# Side-chain substitutions in a nanobody against a Saccharibacteria four-helix bundle

The nanobody covered a mostly helical surface on a four-helix bundle protein from a Candidatus Saccharibacteria bacterium. This surface joined the start of the first helix, a central loop with its flanking helices, and the last helix, and it mixed hydrophobic side chains with charged and polar ones. All structures and outcomes here came from computational prediction, not from experiment.

Target sequence: MANQRSLQIQEEMIQLSVDVITLCQKLSLPSSVVSQVTRSVTSIGANFTEAQDASSKRDFINKVFIAKKEASETKYWLAIIAKLTNDAGEVAELSERTQKFVMMLQKIVNTSKDANRKSPIVNASEMANR

Starting nanobody: QVQLQESGGGLVQAGGSLRLSCAASGRTSDILEMGWYRQAPGKERELVATISDSGYTKYADSVRGRFTIARDNAKNTVYLQMNSLNPEDTAVYYCNAFALSEDTGRLYDYWGQGTQVTVSS

Modelled complex:
Amino acid sequence: MANQRSLQIQEEMIQLSVDVITLCQKLSLPSSVVSQVTRSVTSIGANFTEAQDASSKRDFINKVFIAKKEASETKYWLAIIAKLTNDAGEVAELSERTQKFVMMLQKIVNTSKDANRKSPIVNASEMANR
Amino acid sequence: QVQLQESGGGLVQAGGSLRLSCAASGRTSDILEMGWYRQAPGKERELVATISDSGYTKYADSVRGRFTIARDNAKNTVYLQMNSLNPEDTAVYYCNAFALSEDTGRLYDYWGQGTQVTVSS
């Protein structure tokens, strides 16, 4: 169920990945660090994209949660990169963009779980107060 | 379901300012992000600015530095302050709420009806 904003978010995730990879090409970083951050940052959008094709609400939540974990891991690698370079401003900007996704993806997970809990046991008084 | 009501559009001379408002109602707790898009005659609808539930903002390059998006948490309302307007900003401006849909449990865009902004030279 891709919509205009979901497609734009996918593009923002792609652009974040490109910018992180481009930064790594510019810096003299250990190859293992580059490999890890490249894997994690590209996985954010890959899992978010798979969520849009999920076969169930549970599958959707699971894919979004995986995307969030990859975003959190990306922040960890960016923190390592920040300590290995003098280019703290560019790394901080990438980390901020990544944190935006962590928070958005977490909100999706939390909101989806709350809806699941309310769906089986929505109180009649709550419905009547509409 | 989320309902959106825009206001604040109109006619303004180049160099002027307008402030758009968008009030959200309904299942507003499901909203992840709100924003503004615009569509000029003969053009595709394009993103202008967004603000996330956490307060993170994003702007189109063409409006950066001139437009500011802000949210009033207490009223489920977002504002777009548009300064230094030029004729190229003329468009119908649509409020957007990006949210989980109650019907599908998936991500969905909710749209307002649009408000016309016309900038005369």
């Amino acid at each position: 169920m891709a919509n205009q904003r979901s497609l734009q978010i996918q593009e923002e995730m792609i652009q974040l990945s490109v910018d992180v990879i481009t930064l790594c090409q510019k810096l003299s970083l250990p190859s293992s660090v580059v490999s890890q951050v490249t894997r994690s940052v590209t996985s954010i959008g890959a899992n978010f994209t798979e969520a849009q094709d999920a076969s169930s609400k549970r599958d959707f939540i699971n894919k979004v949660f995986i995307a969030k974990k990859e975003a959190s891991e990306t922040k960890y690698w960016l923190a390592i990169i920040a300590k290995l370079t003098n280019d703290a401003g560019e790394v901080a900007e990438l980390s901020e963009r990544t944190q935006k996704f962590v928070m958005m993806l977490q909100k999706i997970v939390n909101t989806s779980k709350d809806a699941n809990r309310k769906s089986p046991i929505v109180n009649a008084s709550e419905m009547a107060n509409r | 379901q989320v309902q959106l009501q825009e206001s604040g559009g109109g006619l303004v001379q180049a160099g002027g300012s307008l402030r758009l408002s968008c009030a959200a109602s309904g299942r507003t707790s499901d909203i992840l992000e709100m924003g503004w898009y615009r569509q000029a005659p003969g053009k595709e609808r394009e993103l202008v600015a967004t603000i996330s539930d956490s307060g993170y903002t994003k702007y189109a390059d063409s409006v950066r530095g001139r437009f500011t998006i802000a949210r009033d948490n207490a009223k489920n309302t977002v504002y777009l302050q548009m300064n230094s307007l030029n004729p190229e900003d003329t468009a119908v401006y649509y409020c957007n709420a990006f949210a989980l849909s109650e019907d599908t449990g998936r991500l969905y865009d909710y749209w307002g009806q649009g408000t016309q902004v016309t900038v005369s030279s």

Residues were numbered sequentially along each chain, without an antibody numbering scheme. Every substitution was in the binder. Each variant was built on and compared with the baseline, the best design up to that point.

## I31T/E33Q/K58Y

In CDR1, I31 grazed target K107 and E33 formed a salt bridge with target R5, while K58 in CDR2 lay against target E12. Replacing all three was expected to reduce affinity greatly. The variant could not be placed reliably on the target. Glutamine cannot supply the charge that paired with R5, a plausible cause, although the other substitutions may have contributed.

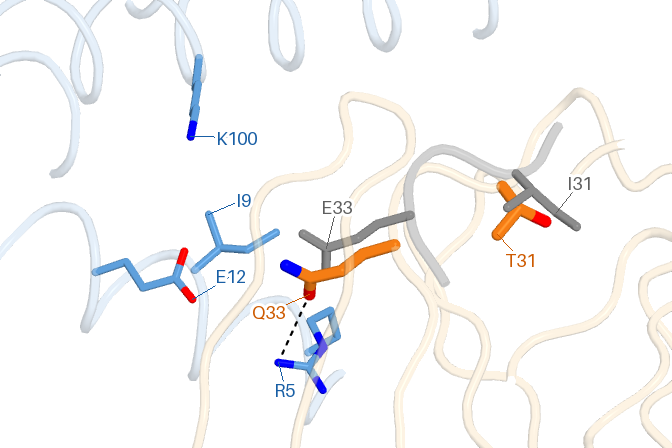
E33Q and I31T with target R5, I9, E12 and K100; close-ups show old side chains in gray, new ones in orange and target residues in blue. The close-ups each come from a single predicted structure, whose polar contacts are dashed; only those that persist from model to model count as bonds in the text.

## S29Y/D109R

S29 in CDR1 only brushed target K107 and T111. D109 in CDR3 rested against target R5 and hydrogen-bonded to its backbone. The variant was predicted to bind far more weakly, and no dependable binding mode emerged. Arginine at 109 would remove a hydrogen-bond acceptor and put a positive charge beside R5, though the bulk of Y29 could also have interfered.

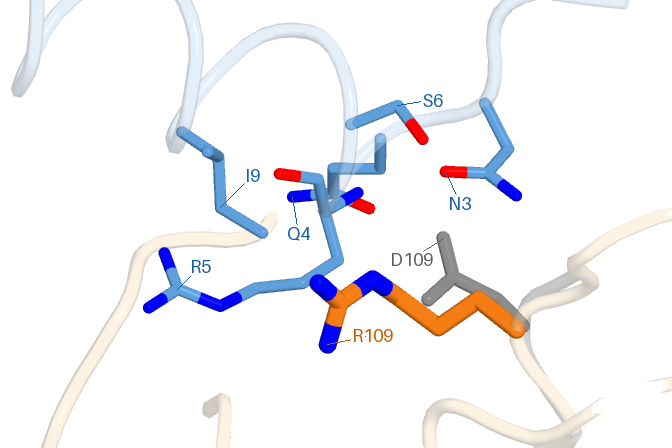
D109R with target N3, Q4, R5, S6 and I9, with the designs superimposed.

## K58D/F98Y/D109E

K58 contacted target E12, F98 in CDR3 lay across target R5, S6 and I9, and D109 engaged the R5 backbone. Together, the substitutions were predicted to stabilize the complex greatly, and the variant became the baseline.

Y98 kept the ring's contacts and added a hydrogen bond to S6. The longer E109 touched target N3 and R5 and hydrogen-bonded to the Q4 backbone. Elsewhere, binder S29 gained a backbone hydrogen bond to K107, D30 met T111 and Y56 hydrogen-bonded to E96, while framework Y37 lost its packing against Q8. Better anchoring of the first helix may have outweighed the like charges of D58 and E12, but no substitution was tested alone.

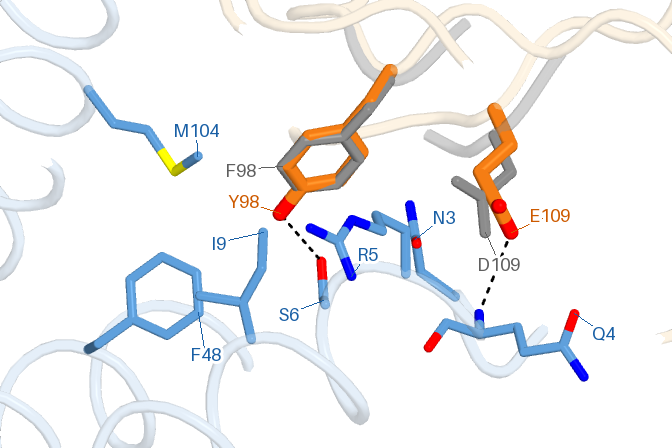
F98Y and D109E with target N3, Q4, R5, S6, I9, F48 and M104.

## Y56N/Y98M/G105Q

Y56 in CDR2 hydrogen-bonded to target E96 and leaned on Q99 and K100. In CDR3, Y98 covered target R5, S6 and I9, and G105 lightly touched target K57 and F60. A large reduction in affinity was expected, and the model gave no trustworthy arrangement. Losing both tyrosines probably cost flat packing surface and hydrogen bonds, and replacing glycine may have constrained the loop.

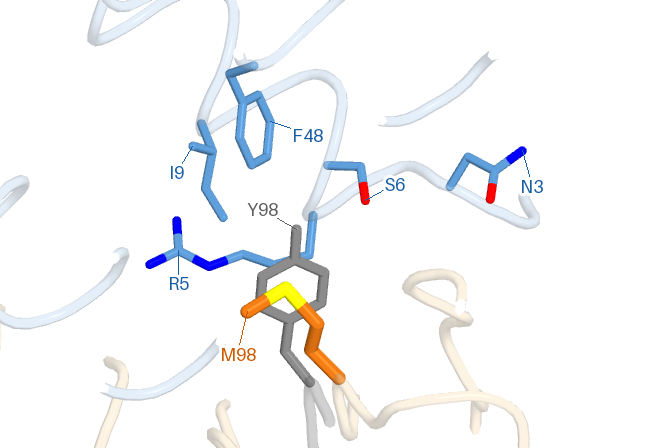
Y98M with target N3, R5, S6, I9 and F48.

## E33W/E102F/R106Q

E33 paired with target R5. In CDR3, E102 contacted target A115 and made a backbone hydrogen bond to K57, while R106 hydrogen-bonded to the target A54 backbone. These changes were predicted to destabilize the complex severely.

The nanobody adopted a different orientation. W33 lay against target A54 to K57 and F60, F102 met R5, S6, I9, F48, M104 and I108, and Q106 just reached T111. The new aromatic contacts apparently did not compensate for the arrangement they replaced.

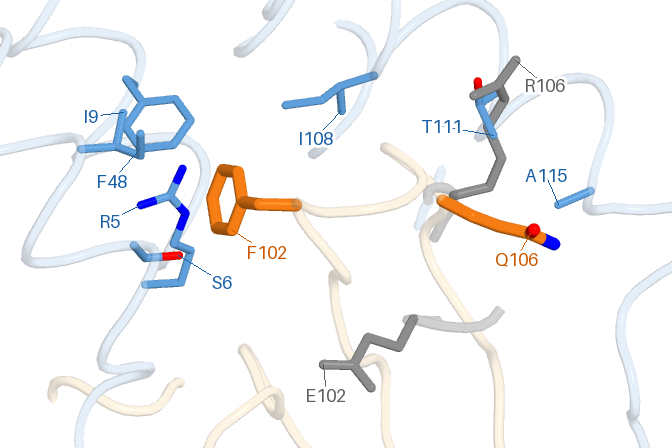
E102F and R106Q with target R5, S6, I9, F48, I108, T111 and A115, with the designs superimposed.

## Y56T/L100F/L107K

Y56 bonded to target E96. In CDR3, L100 contacted target F60, T111 and S112, and L107 nestled against target F48, F60 and I108. Much weaker binding was predicted, with the nanobody's position left uncertain. Lysine would bring a charge into a hydrophobic patch, phenylalanine might crowd the adjacent space, and threonine would hardly reach E96. Any of these could have been responsible.

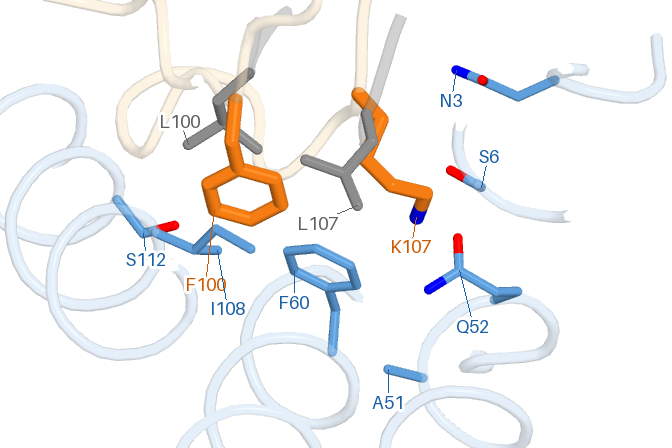
L107K and L100F with target N3, S6, A51, Q52, F60, I108 and S112, with the designs superimposed.

## D30E/E102L/L107I

D30 in CDR1 touched target T111, E102 lay by target K57 and A115, and L107 occupied the hydrophobic patch. The combination was expected to reduce affinity sharply and yielded no reliable complex. Isoleucine branches closer to the backbone than leucine and may have fitted the patch poorly, but its effect could not be separated from the other changes.

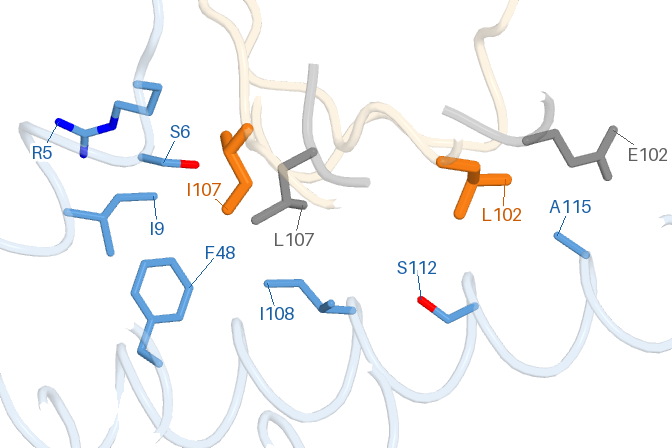
L107I and E102L with target R5, S6, I9, F48, I108, S112 and A115.

## D103E

D103 in CDR3 made only marginal contact with target K57. Lengthening it by a methylene group was expected to enhance affinity, and E103 was carried forward. The new residue made a backbone hydrogen bond to K57. A small adjustment of the loop may have helped, but the contacts did not explain the preference for glutamate.

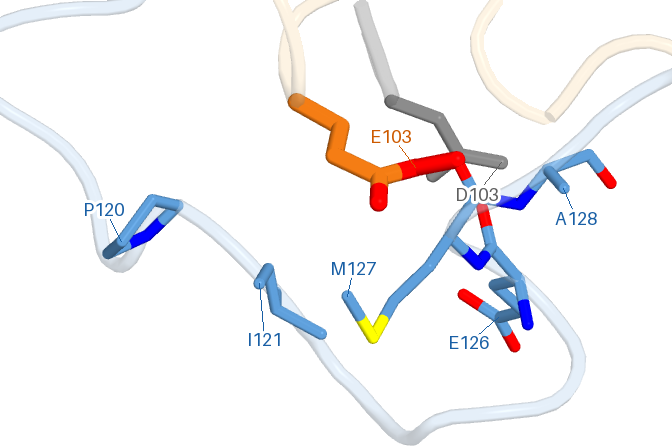
D103E with target P120, I121, E126, M127 and A128.

## Y56S/Y110H

Y56 engaged target E96, Q99 and K100, whereas Y110 in CDR3 had no consistent target contact. This pair was predicted to destabilize the complex greatly.

S56 retained only the K100 contact, and H110 remained off the interface. Binder E102 gained a backbone hydrogen bond to K57, but the S29 bond to K107 and the packing of E109 against R5 disappeared. Loss of the tyrosine's reach at 56 was the likelier cause, although H110 could have altered CDR3 indirectly.

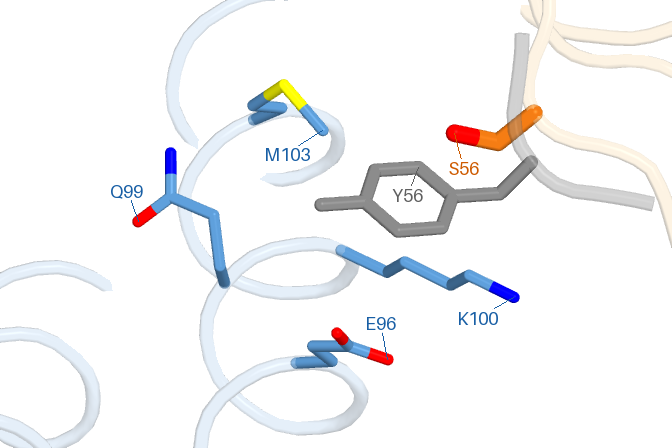
Y56S with target E96, Q99, K100 and M103.

## D53W/E102Q

D53 in CDR2 formed a salt bridge with target K107, and E102 touched target P120 in this baseline. The variant was predicted to bind much more weakly and could not be positioned with confidence. Tryptophan would remove the charge partner of K107 and add considerable bulk, a likely but unisolated cause.

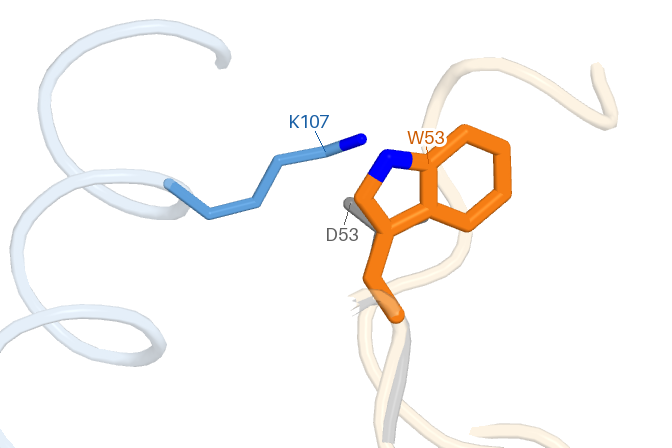
D53W with target K107, with the designs superimposed.

## S52T/L100V

S52 in CDR2 had no persistent target contact, and L100 lay against target F60, T111 and S112. Tighter binding was predicted, so both substitutions entered the baseline.

T52 reached target K100, and V100 exchanged F60 for I108 while keeping T111 and S112. Binder E33 also met M104, and G105 gained a backbone hydrogen bond to S112. The added methyl group at 52 and the shorter side chain at 100 may together have seated the binder closer to the last helix.

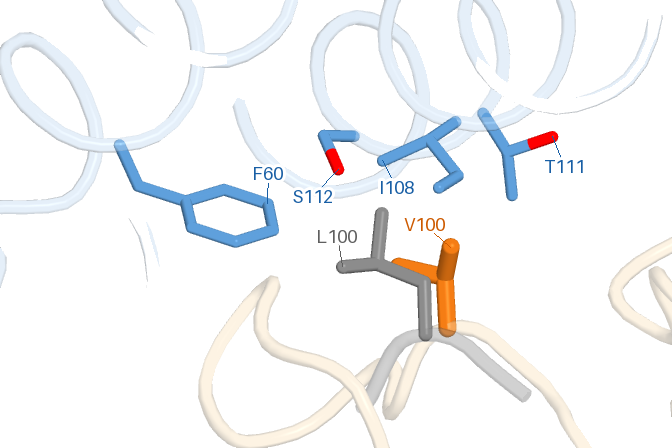
L100V with target F60, I108, T111 and S112.

## S29Y/D30N/L32R

In CDR1, S29 made a backbone hydrogen bond to target K107, D30 touched target T111, and L32 lay against K107 and I108. Affinity was expected to fall steeply, and no credible placement was found. Arginine at 32 would replace hydrophobic packing with a positive charge beside K107. S29Y, which also appeared in an earlier unfavorable variant, remained another suspect.

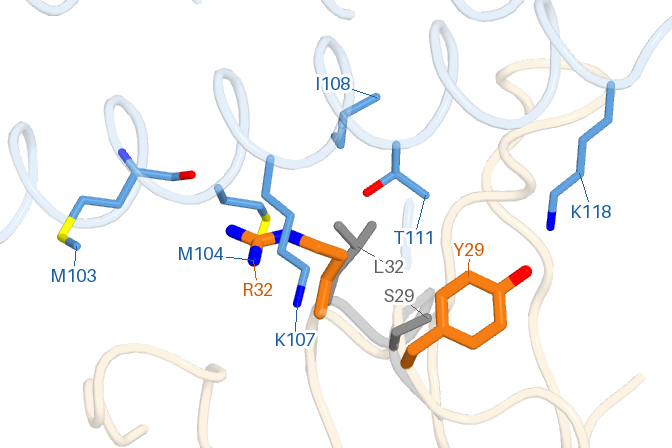
L32R and S29Y with target M103, M104, K107, I108, T111 and K118, with the designs superimposed.

## L107A

L107 contacted target F48, F60 and I108. Trimming it to alanine was predicted to destabilize the complex profoundly. The binder shifted, leaving A107 in glancing contact with target N3, S6 and Q52. The E33–M104, Y56–E96 and V100–S112 contacts between binder and target were also lost. This isolated change suggested that leucine anchored the wider interface by filling the hydrophobic patch.

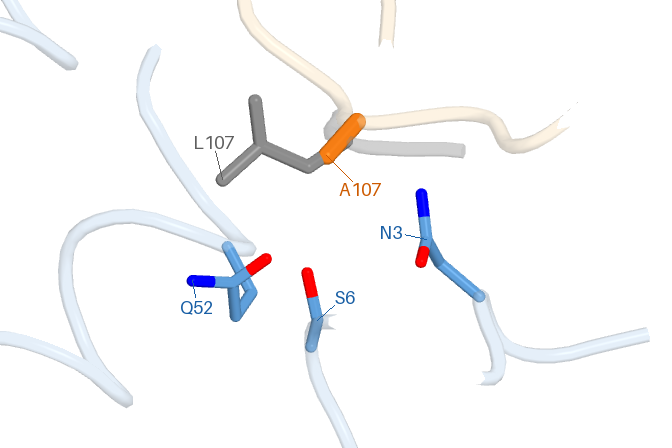
L107A with target N3, S6 and Q52, with the designs superimposed.

## T50E

T50 in CDR2 only skimmed target R5. Glutamate here was expected to reduce affinity greatly, and the binding mode became uncertain. Although it could in principle pair with R5, its length and charge may have been hard to accommodate near target E12.

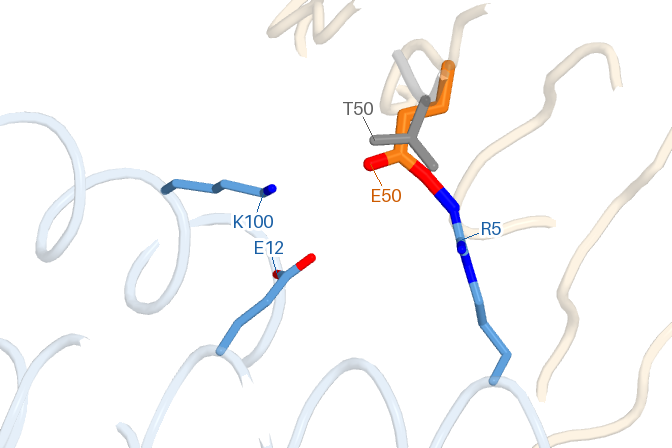
T50E with target R5, E12 and K100.

## T50K

The same threonine, at the edge of target R5, was next replaced by lysine. This variant was predicted to bind far more weakly.

K50 formed a salt bridge with target E12 but pressed against R5 and approached K100, both positively charged. Binder Y56 gained packing against E96 and E102 a backbone bond to K57, while the E33–M104, V100–S112 and G105–S112 contacts were lost. Since both charges fared poorly, this site of mixed charge probably suited a small, neutral residue.

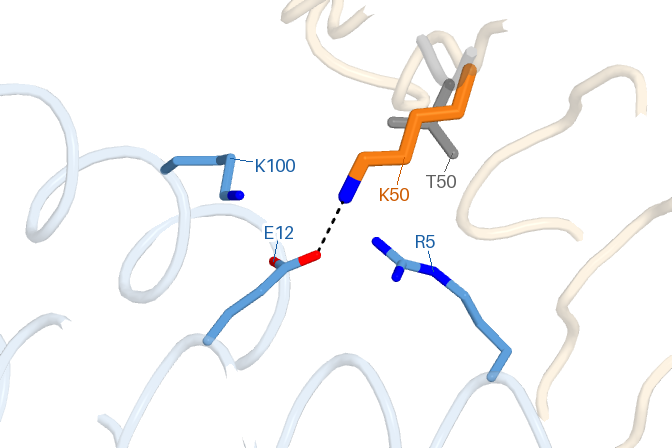
T50K with target R5, E12 and K100.

## The resulting design

The best design carried S52T/K58D/F98Y/L100V/D103E/D109E. Its interface was modelled with confidence, and it was predicted to bind far more tightly than the starting nanobody.

Final nanobody: QVQLQESGGGLVQAGGSLRLSCAASGRTSDILEMGWYRQAPGKERELVATITDSGYTDYADSVRGRFTIARDNAKNTVYLQMNSLNPEDTAVYYCNAYAVSEETGRLYEYWGQGTQVTVSS

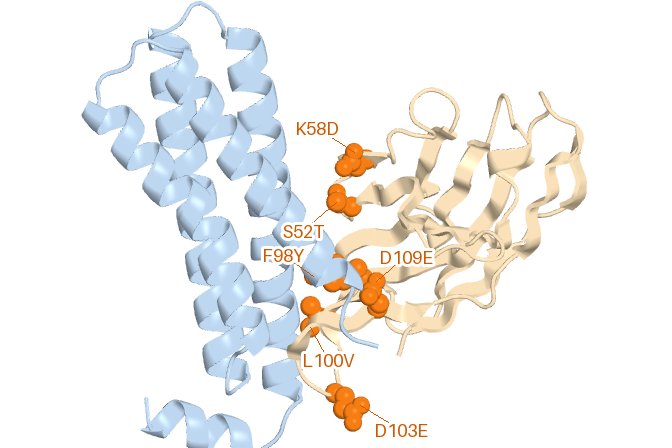
The final complex, with the target in pale blue, the binder in pale orange and side chains that differ from the start as orange spheres.

## What the predictions favored on this target

The predictions favored a leucine at binder position 107, filling the patch formed by target F48, F60 and I108, with L32 and a compact V100 against the last helix. Around this core, they favored acidic E33 and D53 opposite target R5 and K107, E109 at the backbone of the first helix, and R106 at the A54 backbone. Tyrosines at 98 and 56 combined packing with hydrogen bonds to target S6 and E96. Threonine suited 50 and 52, and glutamate was preferred to aspartate at 103.

The clearest things to avoid were truncating L107 and placing a long, charged side chain at 50. Variants that removed the salt bridges, replaced the interface tyrosines or added positive charge beside target R5 or K107 were also disfavored, though mostly in combinations that left individual effects uncertain.